# A minibinder for a tRNA deaminase, edit by edit

Let's begin with a tyrosine. It sat on a strand of our target, the tRNA(adenine(34)) deaminase from Candidatus Pelagibacterales, and it offered a partner two things: an aromatic ring to lean against and a backbone to hydrogen-bond with. Its partner here was a minibinder of 75 residues.

The target: MPVSAIIVDPKSKKIIARAHNLSIRNKDPLAHAEILVIRKALKFLNKKRLDGMDIYCSLEPCVMCTSAIAFSQLRNIYFCAEDKASGGLINGPKLGFSKYLKYKFSFYYGFEENKFSKILVDFFKQKRK

The starting binder: ALRRLKKLSKKSPLLRRVFKRIIKTIKRNGGSISLKTIRRIVRKQVSSKKEAKKLIKKVIKILSQNGVPIKLNEA

Folding the sequences together gives this model.
Amino acid sequence: MPVSAIIVDPKSKKIIARAHNLSIRNKDPLAHAEILVIRKALKFLNKKRLDGMDIYCSLEPCVMCTSAIAFSQLRNIYFCAEDKASGGLINGPKLGFSKYLKYKFSFYYGFEENKFSKILVDFFKQKRK
Amino acid sequence: ALRRLKKLSKKSPLLRRVFKRIIKTIKRNGGSISLKTIRRIVRKQVSSKKEAKKLIKKVIKILSQNGVPIKLNEA
């Protein structure tokens, strides 16, 4: 099951970008869903930072992606499933709680993966109101 | 989603009391609740630390299965 991520503007309620893991297909160990979606969102918005934007991940971000999220100045991180083996946000080095992470963000747990798509649909319904 | 939480809480008087407070908090916060608040609500209902820990895990599971985000870092 592919790891996927989306970036959303919570004010407009629009999906800014979406991506899934391409590390195997592209032979690129950095091509995680989180990295790709951040790059896509920056390009789409023509911006250097994503402050005020939210990211939704199907799986807990690893150390690399958690750091990338912090550097991007994303506001809220939502993830569906823990990754006890490879996660870095609340597992492993627990970077979400680290005093050494220069940029702070809020992070939320609680989405089952099959609810990931439903959250997107409900988010779009709010936009149409 | 809140209706489903209310239905699930009917399984016991303890769950009903806890979820009454949790649902109020979710409404007040615009759809989410912090882990700190969950812990505080449960601790007021259960004197045993061991039983409180069990109930917190159960509440987290119910909330996550019903699409309620739980804020894990409280500032």
């Amino acid at each position: 099951m592919p790891v996927s991520a989306i970036i959303v503007d919570p004010k407009s309620k629009k999906i800014i970008a979406r991506a899934h893991n391409l590390s195997i297909r592209n032979k690129d160990p950095l091509a995680h869903a989180e990295i790709l979606v951040i790059r896509k969102a920056l390009k789409f918005l023509n911006k250097k930072r994503l402050d005020g934007m939210d990211i939704y991940c199907s799986l807990e971000p690893c150390v690399m992606c958690t750091s990338a999220i912090a550097f991007s100045q994303l506001r809220n991180i939502y993830f569906c499933a823990e990754d006890k083996a490879s996660g870095g946000l609340i597992n492993g080095p627990k970077l979400g709680f680290s005093k050494y992470l220069k940029y702070k963000f809020s992070f939320y747990y609680g989405f089952e993966e099959n609810k990931f798509s439903k959250i997107l649909v409900d988010f779009f319904k709010q936009k149409r109101k | 989603a809140l209706r489903r939480l209310k239905k699930l809480s009917k399984k016991s008087p303890l769950l009903r009391r806890v979820f009454k407070r949790i649902i109020k908090t979710i409404k007040r916060n615009g759809g989410s609740i912090s882990l700190k608040t969950i812990r505080r609500i449960v601790r007021k209902q259960v004197s045993s630390k061991k039983e409180a820990k069990k109930l917190i895990k159960k509440v987290i599971k119910i909330l996550s299965q019903n699409g309620v985000p739980i804020k894990l870092n409280e500032a």

That tyrosine was the target's Y109. The binder's C-terminal loop ran alongside it, with binder I70 and L72 making backbone hydrogen bonds to target Y109 and F107, respectively.

Every structure and every effect on binding here came from a computational prediction, and none was measured. A script chose the edits, applying each set to the best design so far, which I'll call the incumbent.

## 1. K71Y, L72D and N73G

With K71Y, L72D and N73G in place, the binder was predicted to fall far short of the starting design, and it could not be placed reliably. Binder L72 had nestled among target F79, I90, F107 and Y109, greasy surroundings that probably suited a charged aspartate poorly. But binder K71 and N73 had also touched the target, so the blame may have been shared.

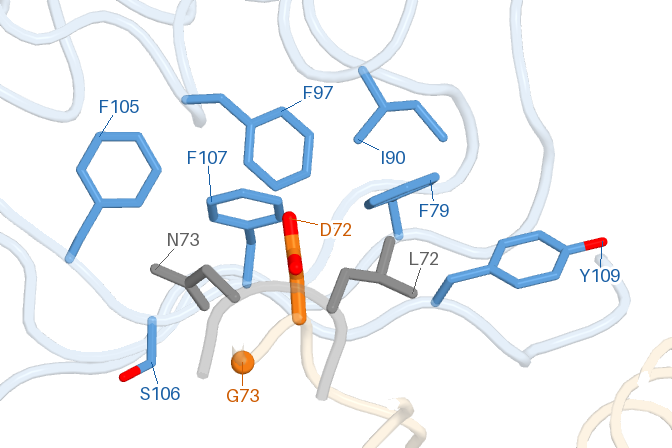
L72D and N73G overlaid on the earlier pose near target F79, I90, F107 and Y109, with old side chains gray, new ones orange and target residues blue. Throughout, dashed lines are the polar contacts of just the one model drawn; the text counts only contacts that most of the models share.

## 2. N66V, I70Y and K71F

Computed scoring placed N66V, I70Y and K71F far below the incumbent. No dependable binding arrangement emerged. Binder N66 had only grazed target K115, whereas I70 had paired with target Y109 and K71 had lain against target Y108. Two bulky rings side by side may have disturbed that pairing.

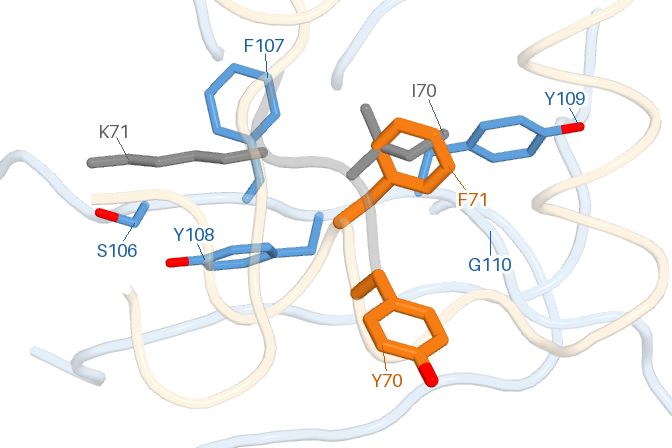
I70Y and K71F laid onto the earlier pose, beside target Y108 and Y109.

## 3. S32F and A75N

The S32F and A75N variant was a keeper, predicted to bind better, and it became the incumbent. Binder loop position 32 still met target Y108, now with an aromatic ring that could offer more surface than serine. At the binder's tip, where alanine had found no steady partner, N75 hydrogen-bonded to the backbone of target F105. Either edit could have supplied the gain.

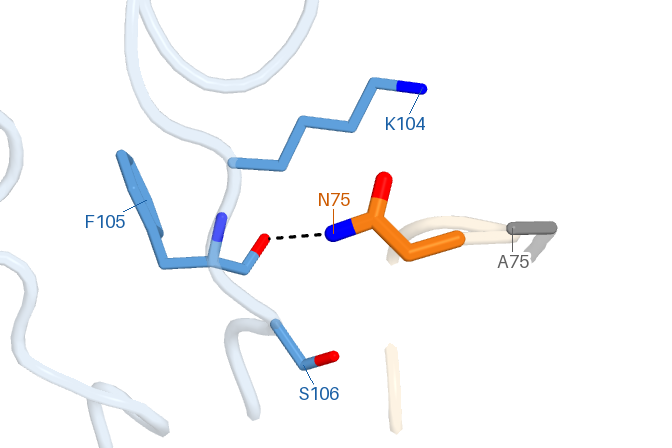
A75N with target K104, F105 and S106.

## 4. S64A, K71E and N75S

The binder was changed by S64A, K71E and N75S. What followed for predicted binding was severe impairment, with no trustworthy pose. The old residues had touched target Y109, Y108 and F105, respectively. Lysine can lay its long chain and positive charge against an aromatic ring, so glutamate was plausibly a poor substitute beside Y108, though it was only one of three suspects.

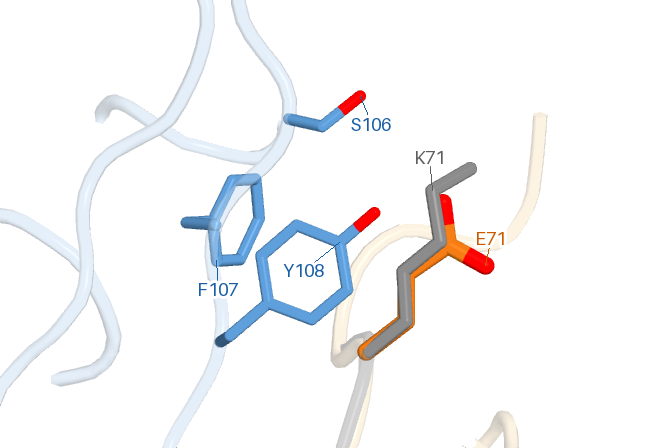
K71E with target S106, F107 and Y108.

## 5. S64A and I70L

For this binder, S64A and I70L greatly hindered modelled binding. Binder L70 kept the backbone bond to target Y109, while position 64, in the fourth helix, slipped to a glancing contact with that tyrosine. Isoleucine branches at its beta carbon, which favors an extended backbone, and leucine branches farther out. That difference may have mattered, although the contacts hardly explained so large a drop.

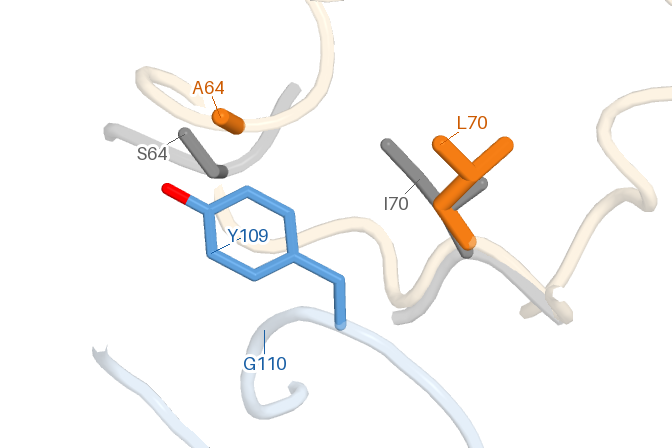
I70L and S64A near target Y109 and G110.

## 6. G67R and I70W

With G67R and I70W in place, the binder was predicted to underperform the incumbent badly, and its placement became uncertain. Binder G67 had brushed target G110, F111 and E112 just beyond the fourth helix. Glycine allows turns that arginine finds difficult, and tryptophan may have been too bulky where I70 had paired with target Y109.

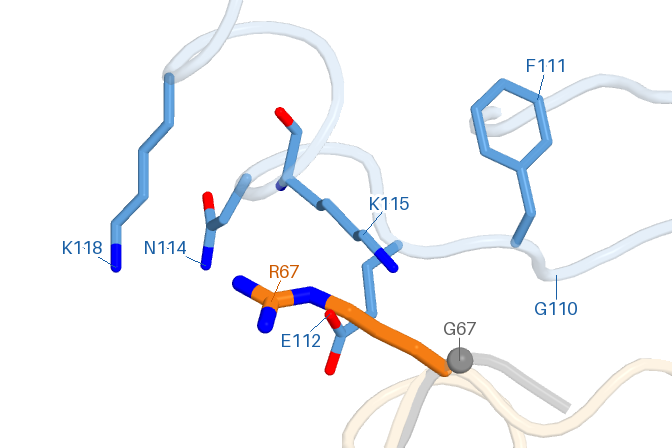
G67R superimposed on the earlier pose, near target G110, F111 and E112.

## 7. F32V and N75Y

Scoring of F32V and N75Y put predicted binding below the incumbent's. Binder V32 still touched target Y108, presumably covering less of it than phenylalanine had. Binder Y75 traded the hydrogen bond to target F105 for bonds to target S106, including its backbone. Notice that new hydrogen bonds did not guarantee a better design.

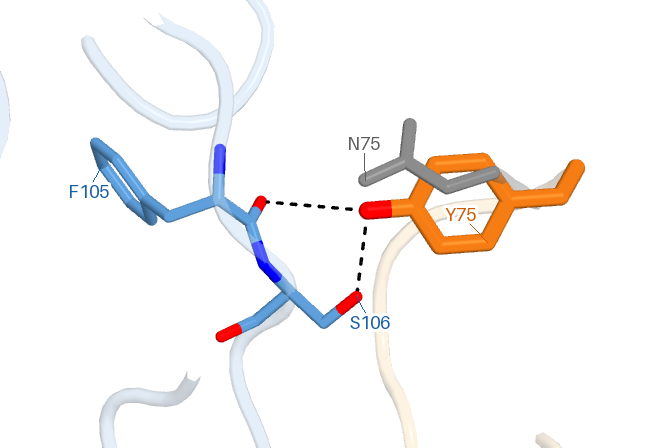
N75Y beside target F105 and S106, with the old binder laid onto the new pose.

## 8. F32H, S64A and Q65R

The F32H, S64A and Q65R variant was one to drop, with weaker binding expected. The contacts gave little explanation: binder position 32 stayed against target Y108, 64 stayed against Y109, and 65 still only skimmed E112. Perhaps histidine, smaller and more polar than phenylalanine, made a poorer partner for the tyrosine.

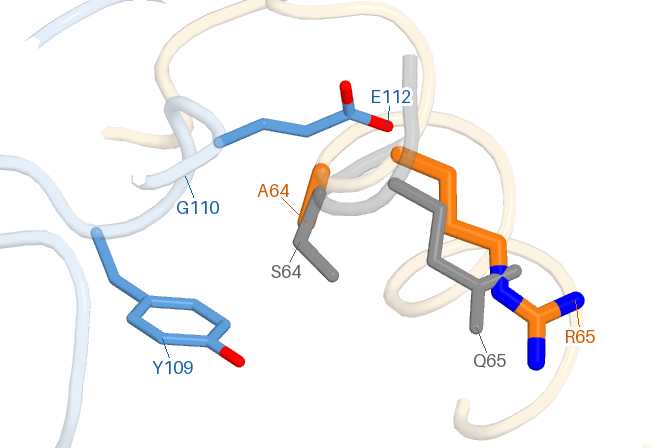
S64A and Q65R with target Y109, G110 and E112.

## 9. I60T and S64A

The binder received I60T and S64A, and what followed was enhanced binding in the prediction. Both edits were carried forward. These positions lay a turn apart on the binder's fourth helix, and both rested against target Y109 before and after. Smaller side chains may have let the helix settle more comfortably on the ring. S64A had already appeared in three losing variants, so an edit's company evidently mattered.

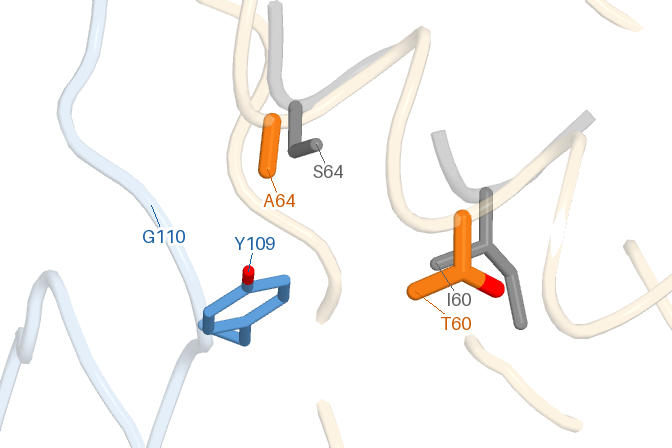
S64A and I60T beside target Y109 and G110.

## 10. K61I and K71M

For this binder, K61I and K71M sharply hindered predicted binding, leaving no convincing pose. Binder K61 had scarcely reached target Y109, while K71 had rested on target Y108. Methionine keeps much of lysine's length without its charge, which hinted that a long chain alone was not enough, though K61I removed a charge as well.

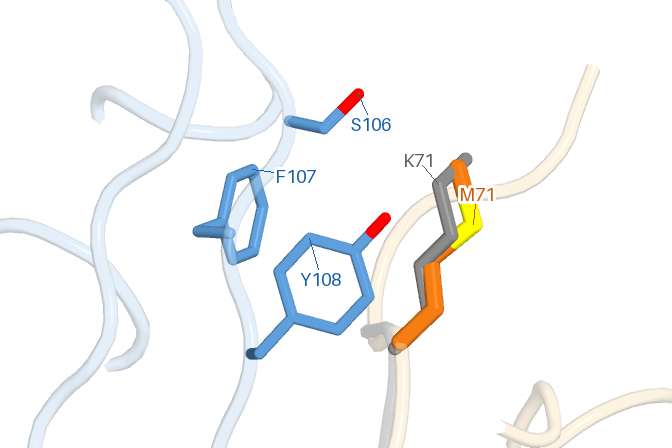
K71M near target S106, F107 and Y108.

## 11. V68M and P69I

With V68M and P69I in place, the modelled binder lagged far behind the incumbent. Binder P69 had touched target Y78, Y108, F111 and E112, but isoleucine retained only Y108. Binder position 68 stayed peripheral, and T60 lost its hold on target Y109. Proline's compact, rigid ring had probably both fitted this patch and shaped the loop.

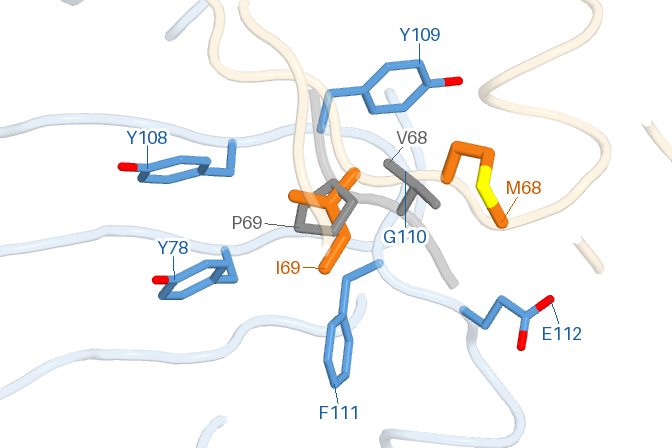
P69I and V68M among target Y78, Y108, F111 and E112.

## 12. A64K, K71W and N75D

The calculations placed A64K, K71W and N75D far below the incumbent, with no reliable docking. Binder N75 had by then been only brushing target S106, so the other edits looked more suspicious. Lysine may have crowded target Y109 where alanine had fitted, and tryptophan replaced the flexible, charged side chain beside target Y108.

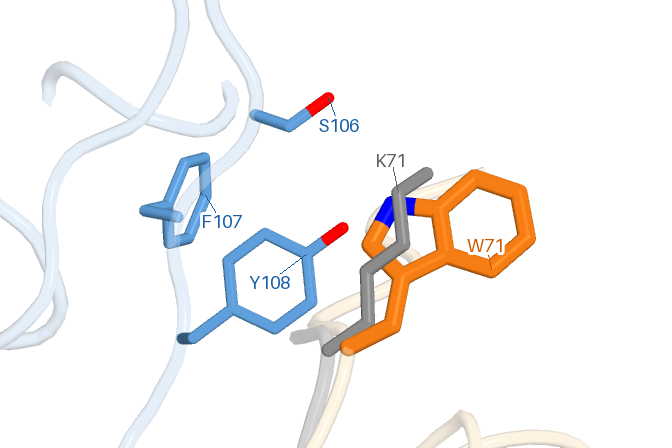
K71W overlaid on the earlier pose, with target S106, F107 and Y108.

## 13. A1Q, R4K and I70A

The A1Q, R4K and I70A variant was a discard, predicted to bind far worse, and its position on the target was unresolved. Binder R4, in the first helix, had formed a salt bridge with target E113, which A1 had merely grazed. Lysine kept the charge but had less reach, while alanine at 70 gave up branching that may have steadied the pairing with target Y109.

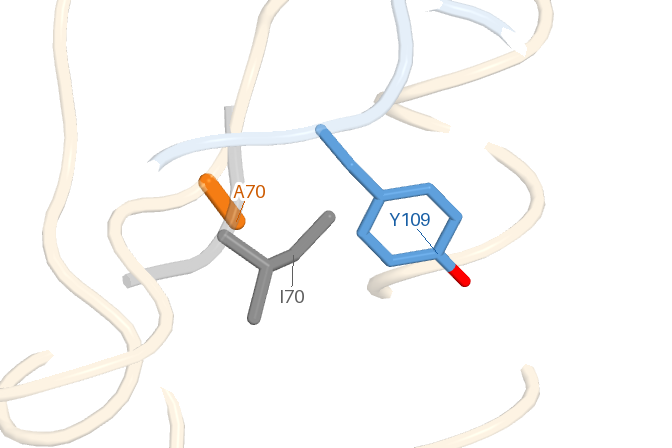
I70A beside target Y109.

## 14. V68A and L72F

The binder was altered by V68A and L72F, and computed binding suffered heavily. No credible pose remained. Binder V68 had been marginal to the interface, but L72 had occupied the cluster of target F79, I90, F107 and Y109. Phenylalanine is hydrophobic too, so if that edit was responsible, the site was probably selective for size and shape.

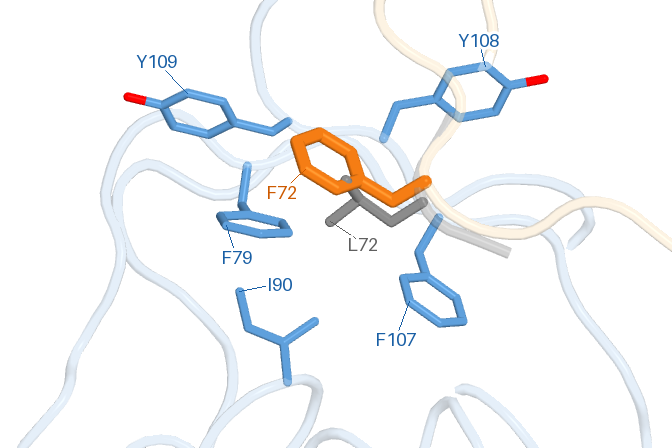
L72F laid onto the earlier pose, among target F79, I90, F107 and Y109.

## 15. K61F and P69Y

For this binder, K61F and P69Y were a large predicted setback. Binder position 61 lost its faint contact with target Y109. Binder Y69 kept target Y78, Y108 and E112, exchanged F111 for G110, and added a hydrogen bond to S117. Those contacts did not explain the fall, but losing proline's constraint on the backbone might have.

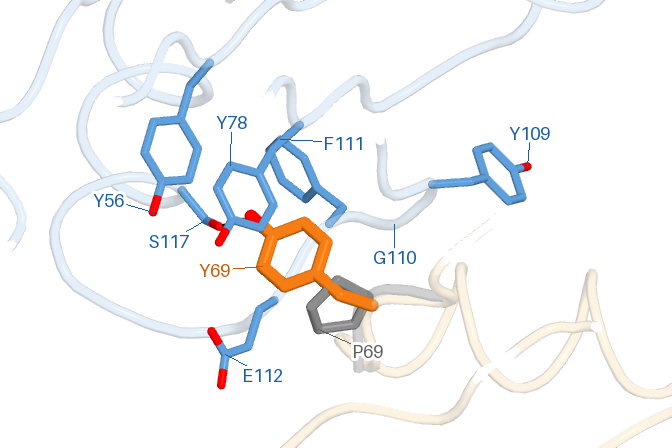
P69Y with target Y78, G110, F111, E112 and S117.

## 16. A1S, L63S and I70V

With A1S, L63S and I70V in place, the binder was predicted to outbind the incumbent, and it took over. Binder V70 kept the backbone bond to target Y109, and neighboring P69 gained contact with target G110. Binder position 1 still only skimmed target E113, and 63 still had no steady partner. Valine preserves isoleucine's beta branching with less bulk, an appealing explanation, although no variant isolated it.

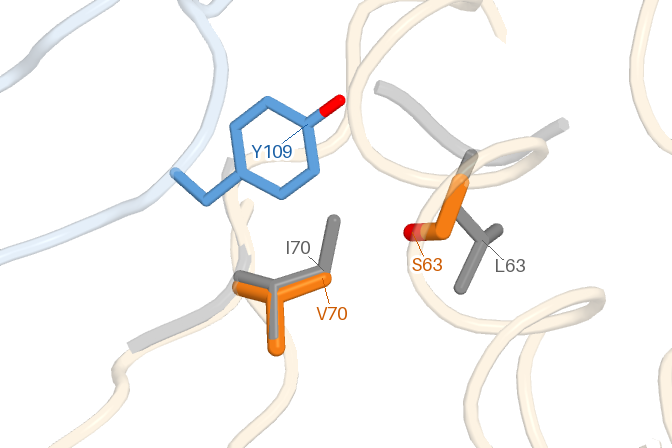
I70V and L63S with target Y109.

## 17. L2I, K50R and K53R

Computed scoring put L2I, K50R and K53R roughly level with the incumbent, which stayed. These were conservative swaps in the binder's first and fourth helices, and none had a lasting target contact before or after.

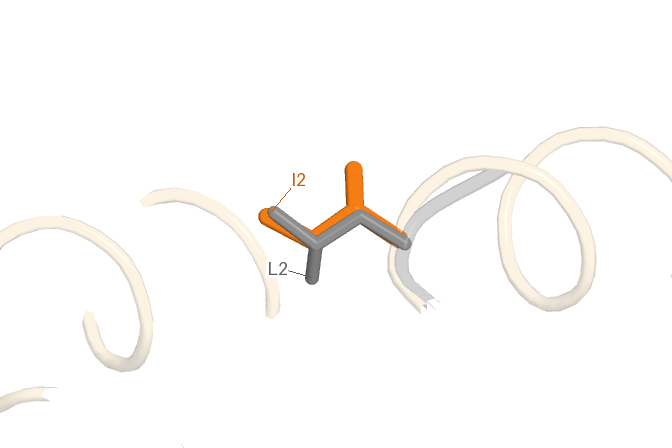
L2I, with no target residue close enough to draw.

## 18. F32L, A64T and K71Q

The F32L, A64T and K71Q variant was dropped, with far poorer binding predicted. Locally, contacts grew: binder L32 added target Y78, T64 added G110, and Q71 hydrogen-bonded to S106 and Y108. Binder N73 also reached target F97. Yet binder R4 lost its salt bridge to target E113, T60 left Y109, and P69 left Y78. The binder had perhaps shifted, making new contacts at the expense of more useful ones.

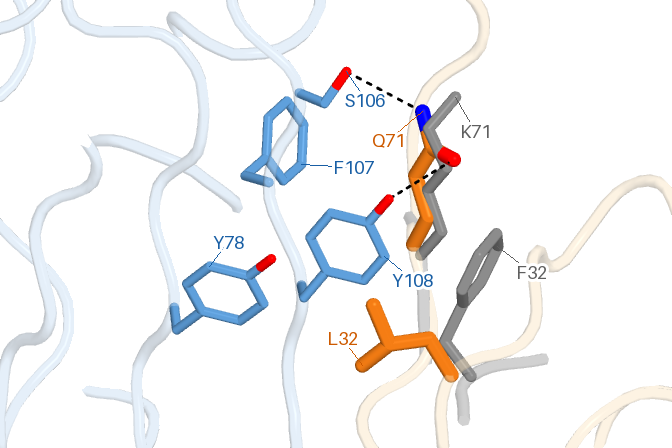
K71Q and F32L near target Y78, S106, F107 and Y108.

## 19. K53R and K54R

The binder was changed by K53R and K54R, with essentially no net effect on predicted binding, and the edits were not kept. Both preserved a positive charge on the fourth helix, at positions that never steadily engaged the target.

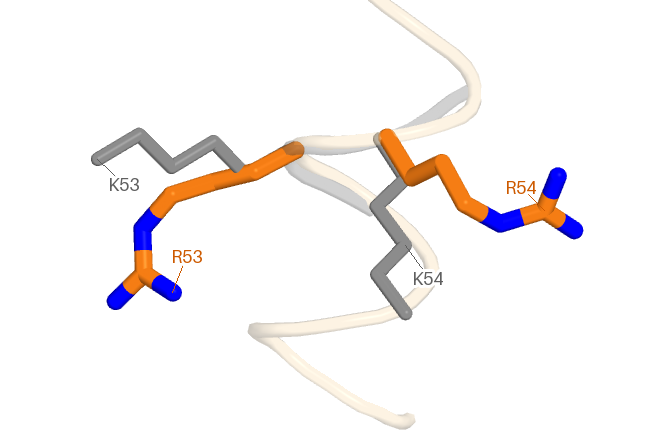
K53R and K54R, with no target residue near enough to show.

## The design and its lessons

The overall best was variant 16, predicted to bind far better than the start, with a confidently modelled interface. It carried A1S, S32F, I60T, L63S, S64A, I70V and A75N.

Its sequence: SLRRLKKLSKKSPLLRRVFKRIIKTIKRNGGFISLKTIRRIVRKQVSSKKEAKKLIKKVTKISAQNGVPVKLNEN

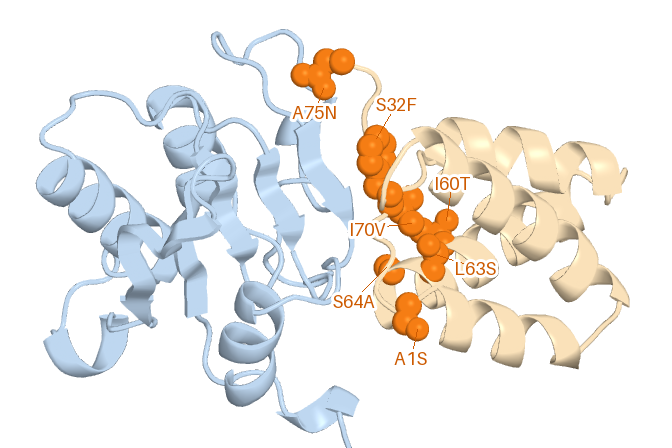
The whole final complex, with the target pale blue, the binder pale orange and side chains that differ from the start as orange spheres.

So what did this target want? Edits always came in groups, so each preference is an inference. Chiefly, the predictions favored a binder loop paired by its backbone with target F107 and Y109. Along that loop, they favored proline at 69 against target Y78, Y108 and F111, a beta-branched valine or isoleucine at 70, lysine at 71 beside target Y108, and leucine at 72 in the hydrophobic cluster. Binder asparagines at 73 and 75 added hydrogen bonds along target F105 to F107.

Around that loop, the favored binder had phenylalanine at 32 against target Y108, small residues at 60 and 64 against target Y109, and arginine at 4 bridging to target E113. Conservative swaps away from the interface made little difference. The predictions went against variants that replaced binder P69, K71 or L72, gave up beta branching at 70, or gained new contacts while loosening the grip on the tyrosine we began with.